# Shaping a nanobody against a YbaB/EbfC protein

An arginine juts from a helix late in the target's chain and meets an aspartate of the starting nanobody, beside a helical surface rich in leucine and glutamine. The target is a bacterial nucleoid-associated protein of the YbaB/EbfC family. All structures and outcomes here were predicted by a structural model, and none was verified by measurement.

Target sequence: MIFDSLKQRGVQLGELKKMRDEALRIQRELAAEKIEIEEDDIKIVVSGDQKVQSLEIQGEAQSRLIEVLNKALKRSQEVAARKVQQMSGGLSGLLGK

Starting nanobody, the binder: QVQLQESGGGLVQAGGSLRLSCAASGGTSGIAVMAWFRQAPGKAREFAAGIGYDSGTTDYEDSVKGRFTISRDNAKNTMYLQMNSLKPEDTAVYYCAALKPVSPLLVSLGGYDIYWGKGTQVTVSS

Structure prediction before any mutation:
């Protein structure tokens, strides 16, 4: 899939820039979404792009916990992305690519 | 972030061979594809060969297929381009590129950041 876009004659870096700009626009929209959950003395805000924005226990901010949580979430997201990319590449190969 | 360093360019006679290397360092997490692009004098930078970072799936621009072989050594974080049967038309600056999705959540949309090396000159004399 990505190789097909790169190989198309006369359509190369300009098309990649357009695709990048659109993905960035959607990423910004997701980052702007806020989900707030409060149970007992724990309050957490997560953005739509799956980042912990704030975390409080008994009103006290948990900056160290936020940092570790966001590292774990980022790595989990990257694992999922690799699985999706492998499925796409495998399907392309099966279809004669 | 990710940093790319090419090597192996030079002057070679037509019919000869060269092997280009691209060492990747820094933030290599999340790279989906590594590729070689080339830019001939007076022309746009164009795709030559690519390799899926995890899958190892390769693809080539038609004019180099059968002559160029892209490969990757995971242990050294290094990509290679073996160029055989070189022609004067292969004369160009060759750029290593790493493509990372702008977000791992949006990989299906196909938007990538491209990180470039500085380029290495390949000159094929007749």
């Amino acid at each position: 899939m990505i190789f097909d876009s790169l190989k198309q004659r006369g359509v190369q870096l300009g098309e990649l820039k357009k695709m990048r700009d659109e993905a960035l626009r959607i990423q910004r929209e997701l980052a702007a979404e806020k989900i707030e959950i409060e149970e007992d003395d724990i309050k957490i805000v997560v953005s739509g792009d799956q980042k912990v924005q704030s975390l409080e226990i008994q009103g006290e901010a948990q900056s160290r916990l936020i940092e570790v949580l966001n590292k774990a979430l980022k790595r989990s997201q990257e694992v999922a992305a690799r699985k999706v990319q492998q499925m796409s590449g495998g399907l392309s190969g099966l279809l004669g690519k | 972030q990710v940093q790319l360093q090419e090597s192996g360019g030079g002057l070679v006679q037509a019919g000869g061979s060269l092997r280009l290397s691209c060492a990747a360092s820094g933030g290599t997490s999340g790279i989906a594809v590594m590729a070689w692009f080339r830019q001939a004098p007076g022309k746009a930078r164009e795709f030559a060969a690519g390799i899926g970072y995890d899958s190892g799936t390769t693809d080539y621009e038609d004019s180099v297929k059968g002559r160029f072989t892209i490969s990757r050594d995971n242990a050294k974080n290094t990509m290679y381009l073996q160029m055989n049967s070189l022609k004067p038309e292969d004369t160009a600056v060759y750029y290593c590129a790493a493509l990372k999705p702008v977000s791992p959540l949006l990989v299906s949309l196909g938007g990538y950041d491209i990180y470039w090396g500085k380029g290495t000159q390949v000159t094929v004399s007749s």

Residues are numbered sequentially along each chain, not by an antibody scheme. Each variant was made from the running best and compared with it.

## The far end of CDR3

Carrying G111->A, the binder was predicted to attach to the target much less firmly. This CDR3 glycine had grazed target M19, R20 and A23, and the variant had no reliable pose. The loop may need glycine's backbone freedom here, or lack room for even a methyl group.

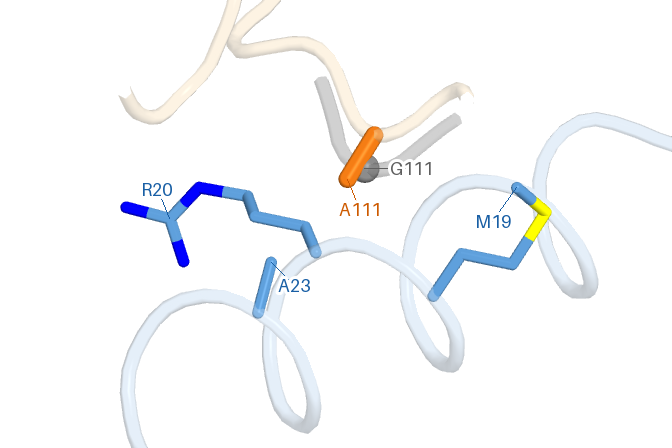
G111->A beside target M19, R20 and A23, with the old side chain gray, the new one orange and target residues blue. Each close-up shows one of several predicted models, with close polar atoms joined by dashes; the text goes by what most predictions agree on, which may be fewer bonds.

The Y112->L variant was expected to lose much of its affinity. The tyrosine, also in CDR3, had rested on target I2, and with leucine the model could not place the binder confidently. Hydrophobicity alone was apparently insufficient, so the ring or its hydroxyl may matter.

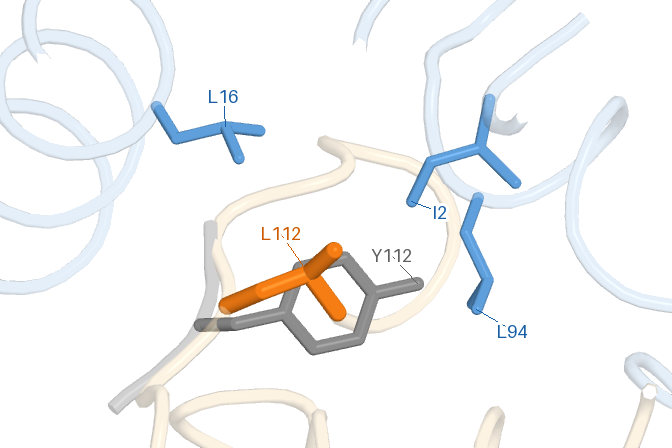
Y112->L with target I2, L16 and L94.

## CDR2 and target R82

D54->V had essentially no effect on predicted binding. The CDR2 aspartate had formed a salt bridge with target R82, whereas valine only leaned against it. The pose shifted: binder V33 reached target L91, and binder S29 lost its hydrogen bond to target E78. Either the bridge was worth little or new packing offset its loss. The starting design remained the running best.

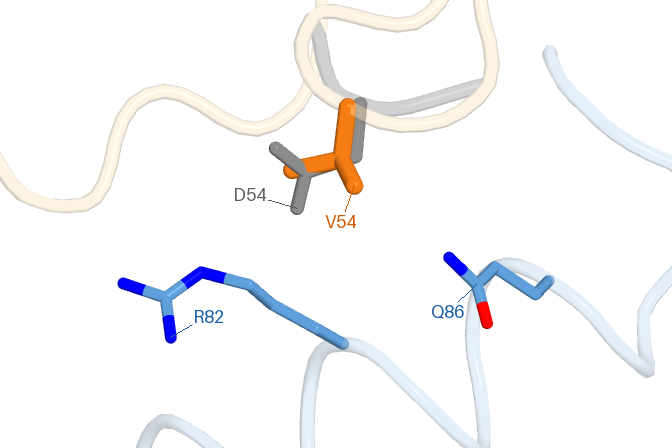
D54->V with target R82 and Q86.

## CDR3 and its neighboring loops

The model suggested that V33->E/P104->L/L105->N/L106->P left affinity far lower than before. V33, in CDR1, had lain against target F3. In CDR3, P104 had met target Q77 and E78, L105 had met D49, Q50 and Q77, and L106 had met I26, Q27 and L30. No dependable pose emerged. Lost hydrophobic surface and a relocated proline are both plausible causes, but the changes cannot be separated.

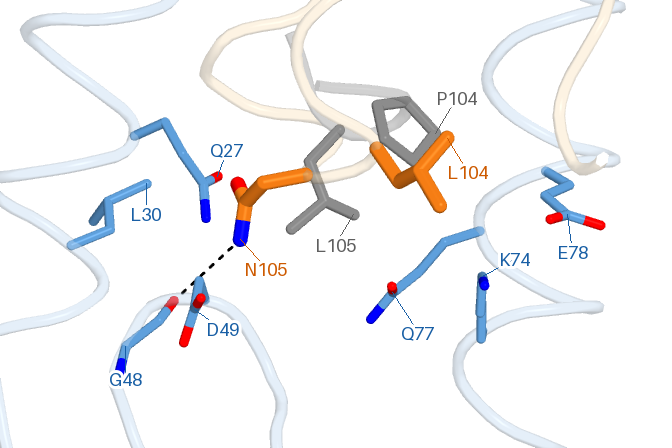
L105->N and P104->L near target Q27, L30, D49, Q77 and E78.

Within the binder, V33->F/G52->L/S103->Q/G110->I sharply decreased computed affinity. Besides V33's contact with target F3, there had been only light touches: G52 in CDR2 on F3, and S103 and G110 in CDR3 on target Q27 and M19. Every replacement was larger, so crowding may explain why the pose became uncertain.

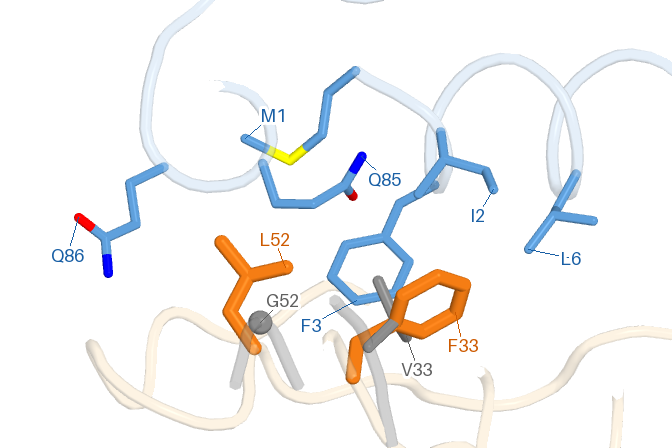
V33->F and G52->L near target F3, L6, Q85 and Q86.

Carrying G110->E, the binder was predicted to bind better than the running best. Glycine had brushed target M19, and glutamate brushed both M19 and G93, while binder V33 gained packing on target L91. Such faint contacts do not fully explain the gain, though a small reseating of the binder may have contributed. This variant became the running best.

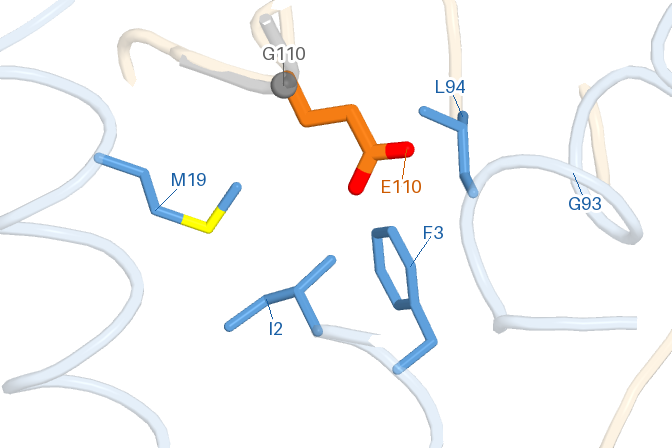
G110->E with target I2, F3, M19, G93 and L94.

With V107->I added, the binder was expected to attach less firmly. This CDR3 valine had nestled against target A81, V84 and Q85, but isoleucine kept only Q85. Binder F47 and D59 also lost target L95, and D59 came near the like-charged target D4. In this setting, the extra carbon seems to have disturbed the wider fit.

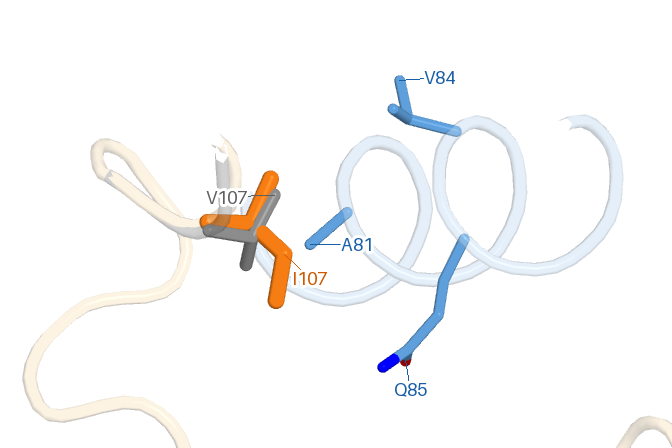
V107->I with target A81, V84 and Q85.

The V33->E/P101->F/V102->L/E110->L variant was predicted to lose affinity heavily. V33 and CDR3's V102 had sat against target L91 and A23, respectively, while P101 had skimmed target Q85. No trustworthy pose remained. Putting a charge beside a leucine and removing the recently gained glutamate are both suspects.

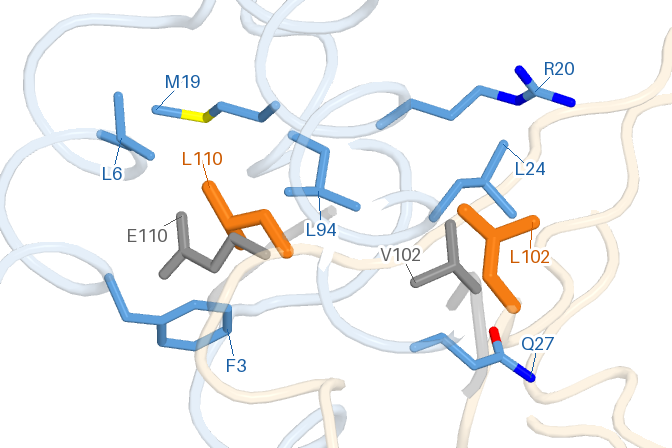
E110->L and V102->L near target M19, R20, L24 and Q27.

## Position 54 and the middle of CDR3

D54->V, now alongside E110, again had no real effect on modelled binding. Valine gave up the salt bridge but kept packing on target R82 and Q86, and added Q85. Elsewhere, binder L99 reached target L94 and binder Y112 hydrogen-bonded to the backbone of target G90, while binder L109 lost target I26. The trades apparently balanced, and the change was not kept.

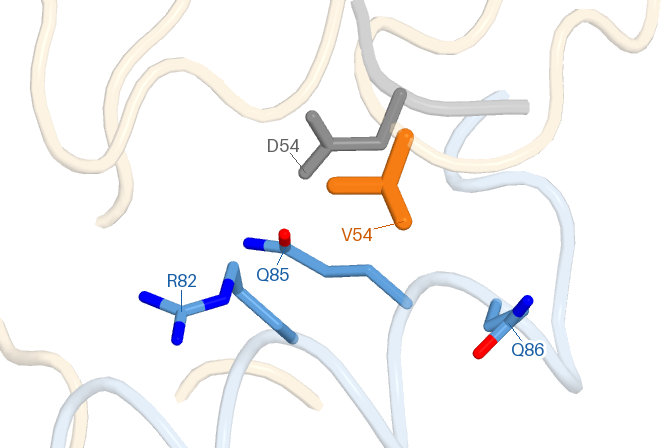
D54->V with target R82, Q85 and Q86.

The model suggested that S29->A/P101->V/L105->V/I114->L left affinity much lower. Alanine could not make the hydrogen bond from S29, in CDR1, to target E78. The CDR3 changes altered residues touching target Q85, the D49 region and L16, and the pose became unreliable. Since the S29 bond had vanished harmlessly in an earlier variant, CDR3 is the likelier source.

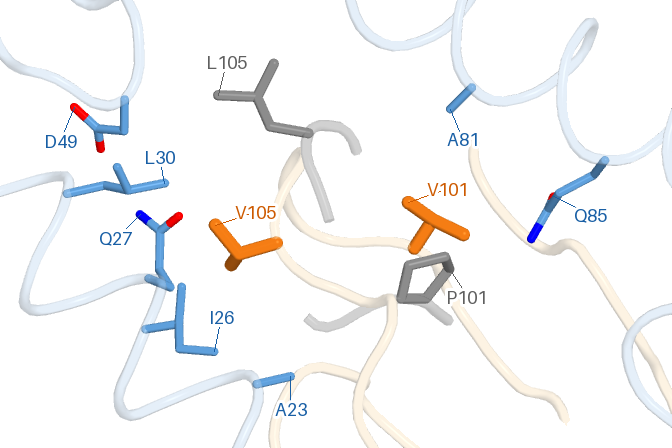
L105->V and P101->V, laid onto the earlier design's pose, near target Q27, L30, D49, A81 and Q85.

The D54->L change did not appreciably alter the binder's computed affinity, and was set aside. Leucine lay against target R82 and Q86 without the salt bridge. Binder Y112 again bonded to the target G90 backbone, while binder V107 lost target Q85. Position 54 thus seemed tolerant, perhaps because an exposed ion pair gains little over separate hydration of its charges.

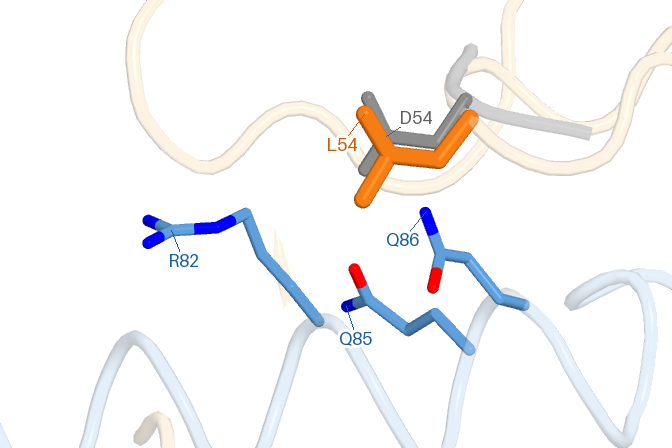
D54->L with target R82, Q85 and Q86.

Carrying L105->P, the binder was predicted to bind far worse than the running best. Leucine had covered target D49, Q50 and Q77, and proline yielded no credible pose. Proline is shorter, lacks a backbone NH and restricts the chain, so it could have cost both packing and loop shape.

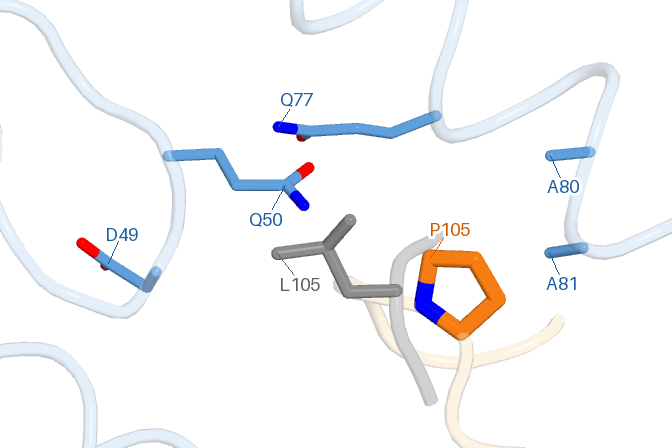
L105->P with target D49, Q50, Q77, A80 and A81.

With S103->N/L109->A/E110->Q/G111->A, all in CDR3, the binder was expected to attach much less firmly. In the running best, S103 hydrogen-bonded to target Q27 and L109 pressed on target A23 and I26. The variant could not be placed with confidence. G111->A had been damaging alone and may have sufficed, so little can be concluded about the others.

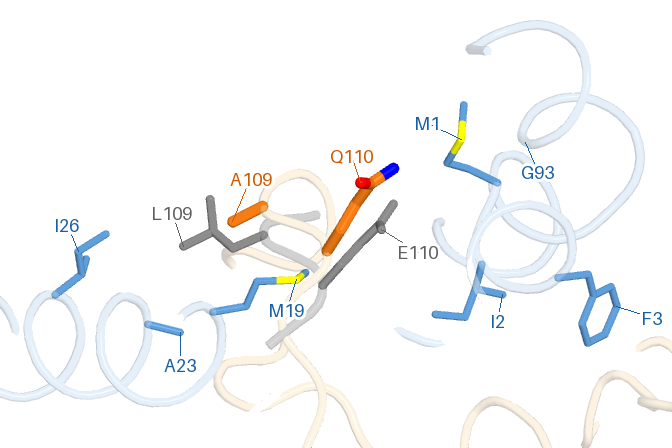
E110->Q and L109->A near target M19, A23, I26 and G93.

## CDR2 and target L91

The G50->T/G52->L/P101->D/E110->A variant was predicted to suffer a large loss of affinity. Both CDR2 glycines had just touched target L91, and P101 and E110 had made similarly light contacts. The pose became doubtful. Side chains at the glycine positions might crowd L91, although the CDR3 changes could equally be responsible.

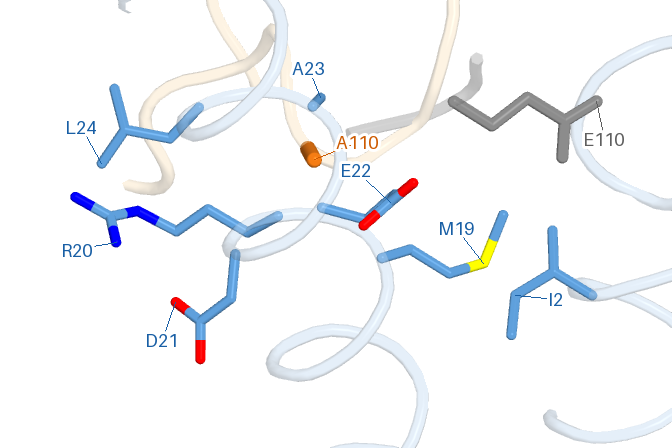
E110->A, laid onto the earlier design's pose, near target M19, R20 and A23.

G50->K/T57->Y/T58->V/E110->L greatly weakened predicted binding. In CDR2, T57 had packed against target L91, with G50 and T58 at its fringe. No convincing pose was found. A charged lysine and a bulky tyrosine may fit poorly around that leucine, but E110 was lost here too.

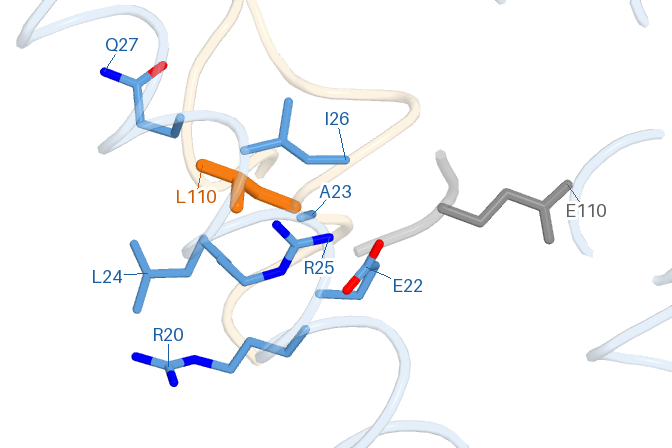
E110->L, laid onto the earlier design's pose, near target R20, A23, I26 and Q27.

The model suggested that V33->L/T58->F/S103->N/Y112->H left affinity far below that of the running best. V33 and T58 had bordered target L91, S103 had bonded to target Q27, and Y112 had lightly touched target R20 and Q85. The binder's placement became uncertain. The earlier loss with Y112->L makes the tyrosine a suspect, as is added bulk near L91.

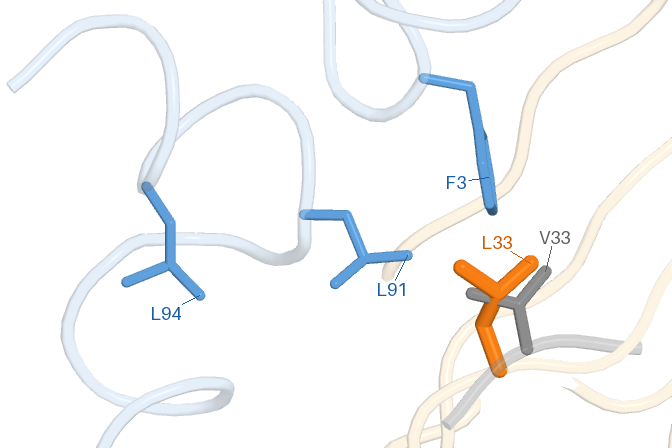
V33->L with target F3, L91 and L94.

Within the binder, D54->V/D59->V/P104->A/V107->I increased predicted affinity, and all were kept. V54 left target R82 and packed on Q85 and Q86. V59 in CDR2 held target L95 and added L91, a hydrophobic pair better suited to valine than aspartate. A104 kept target E78 but released Q77, and I107 this time retained target A81, V84 and Q85.

Elsewhere, binder F47 exchanged target L95 and a backbone hydrogen bond to Q12 for packing on V11. Binder S55 and E110 gained target Q86 and G90, respectively, and binder L105 lost Q77. D54->V alone had been neutral and V107->I harmful. Removing D59, which had approached target D4 in the V107->I variant, may have helped, but no single change can take the credit.

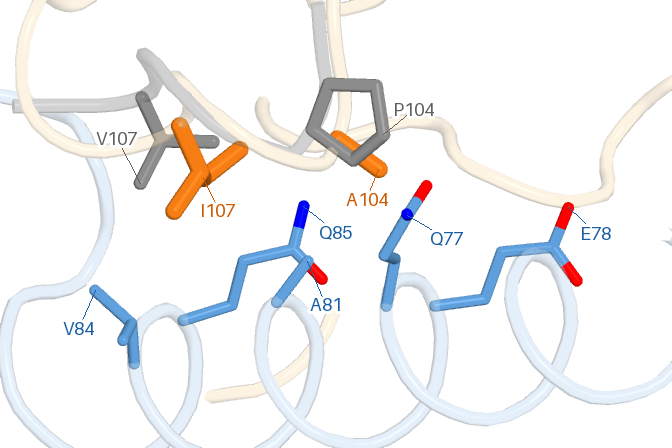
V107->I and P104->A with target Q77, E78, A81, V84 and Q85.

## What the target wants

The best design overall carried D54->V/D59->V/P104->A/V107->I/G110->E. It had a confidently modelled interface and was predicted to bind far better than the start.

Final sequence: QVQLQESGGGLVQAGGSLRLSCAASGGTSGIAVMAWFRQAPGKAREFAAGIGYVSGTTVYEDSVKGRFTISRDNAKNTMYLQMNSLKPEDTAVYYCAALKPVSALLISLEGYDIYWGKGTQVTVSS

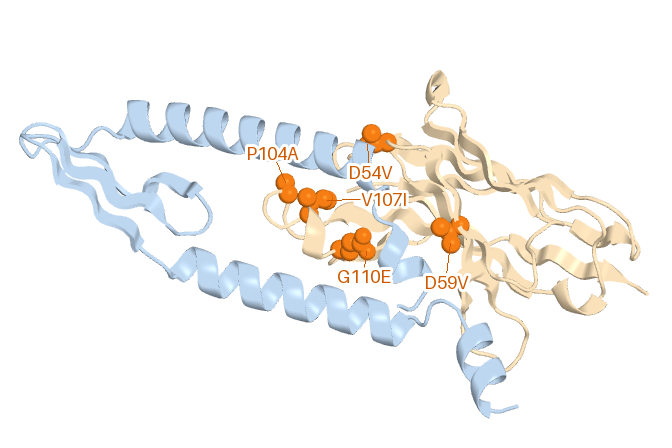
The final complex, with the target pale blue, the binder pale orange and side chains that differ from the start as orange spheres.

The predictions favor aliphatic CDR3 side chains against the target's helices: binder V102 and L109 around target A23, L106 against I26, Q27 and L30, and position 107 against A81, V84 and Q85. Binder L105 covers target D49 and Q50. Compact binder residues V33, T57 and V59 surround target L91, while binder F37, R45 and W116 enclose target L13.

The favored polar contacts are more specific. In the final model, binder E110 hydrogen-bonded to target S92 and the backbones of S92 and G93, binder Y112 bonded to the target G90 backbone, and binder D113 paired with target R20. The salt bridge to target R82 appeared dispensable, with aspartate, valine or leucine accepted at binder position 54.

The predictions argue for keeping G111 and Y112, avoiding proline at 105, and using isoleucine at 107 only with its accompanying changes. They also discourage bulk or charge around target L91, although that evidence came only from combined changes.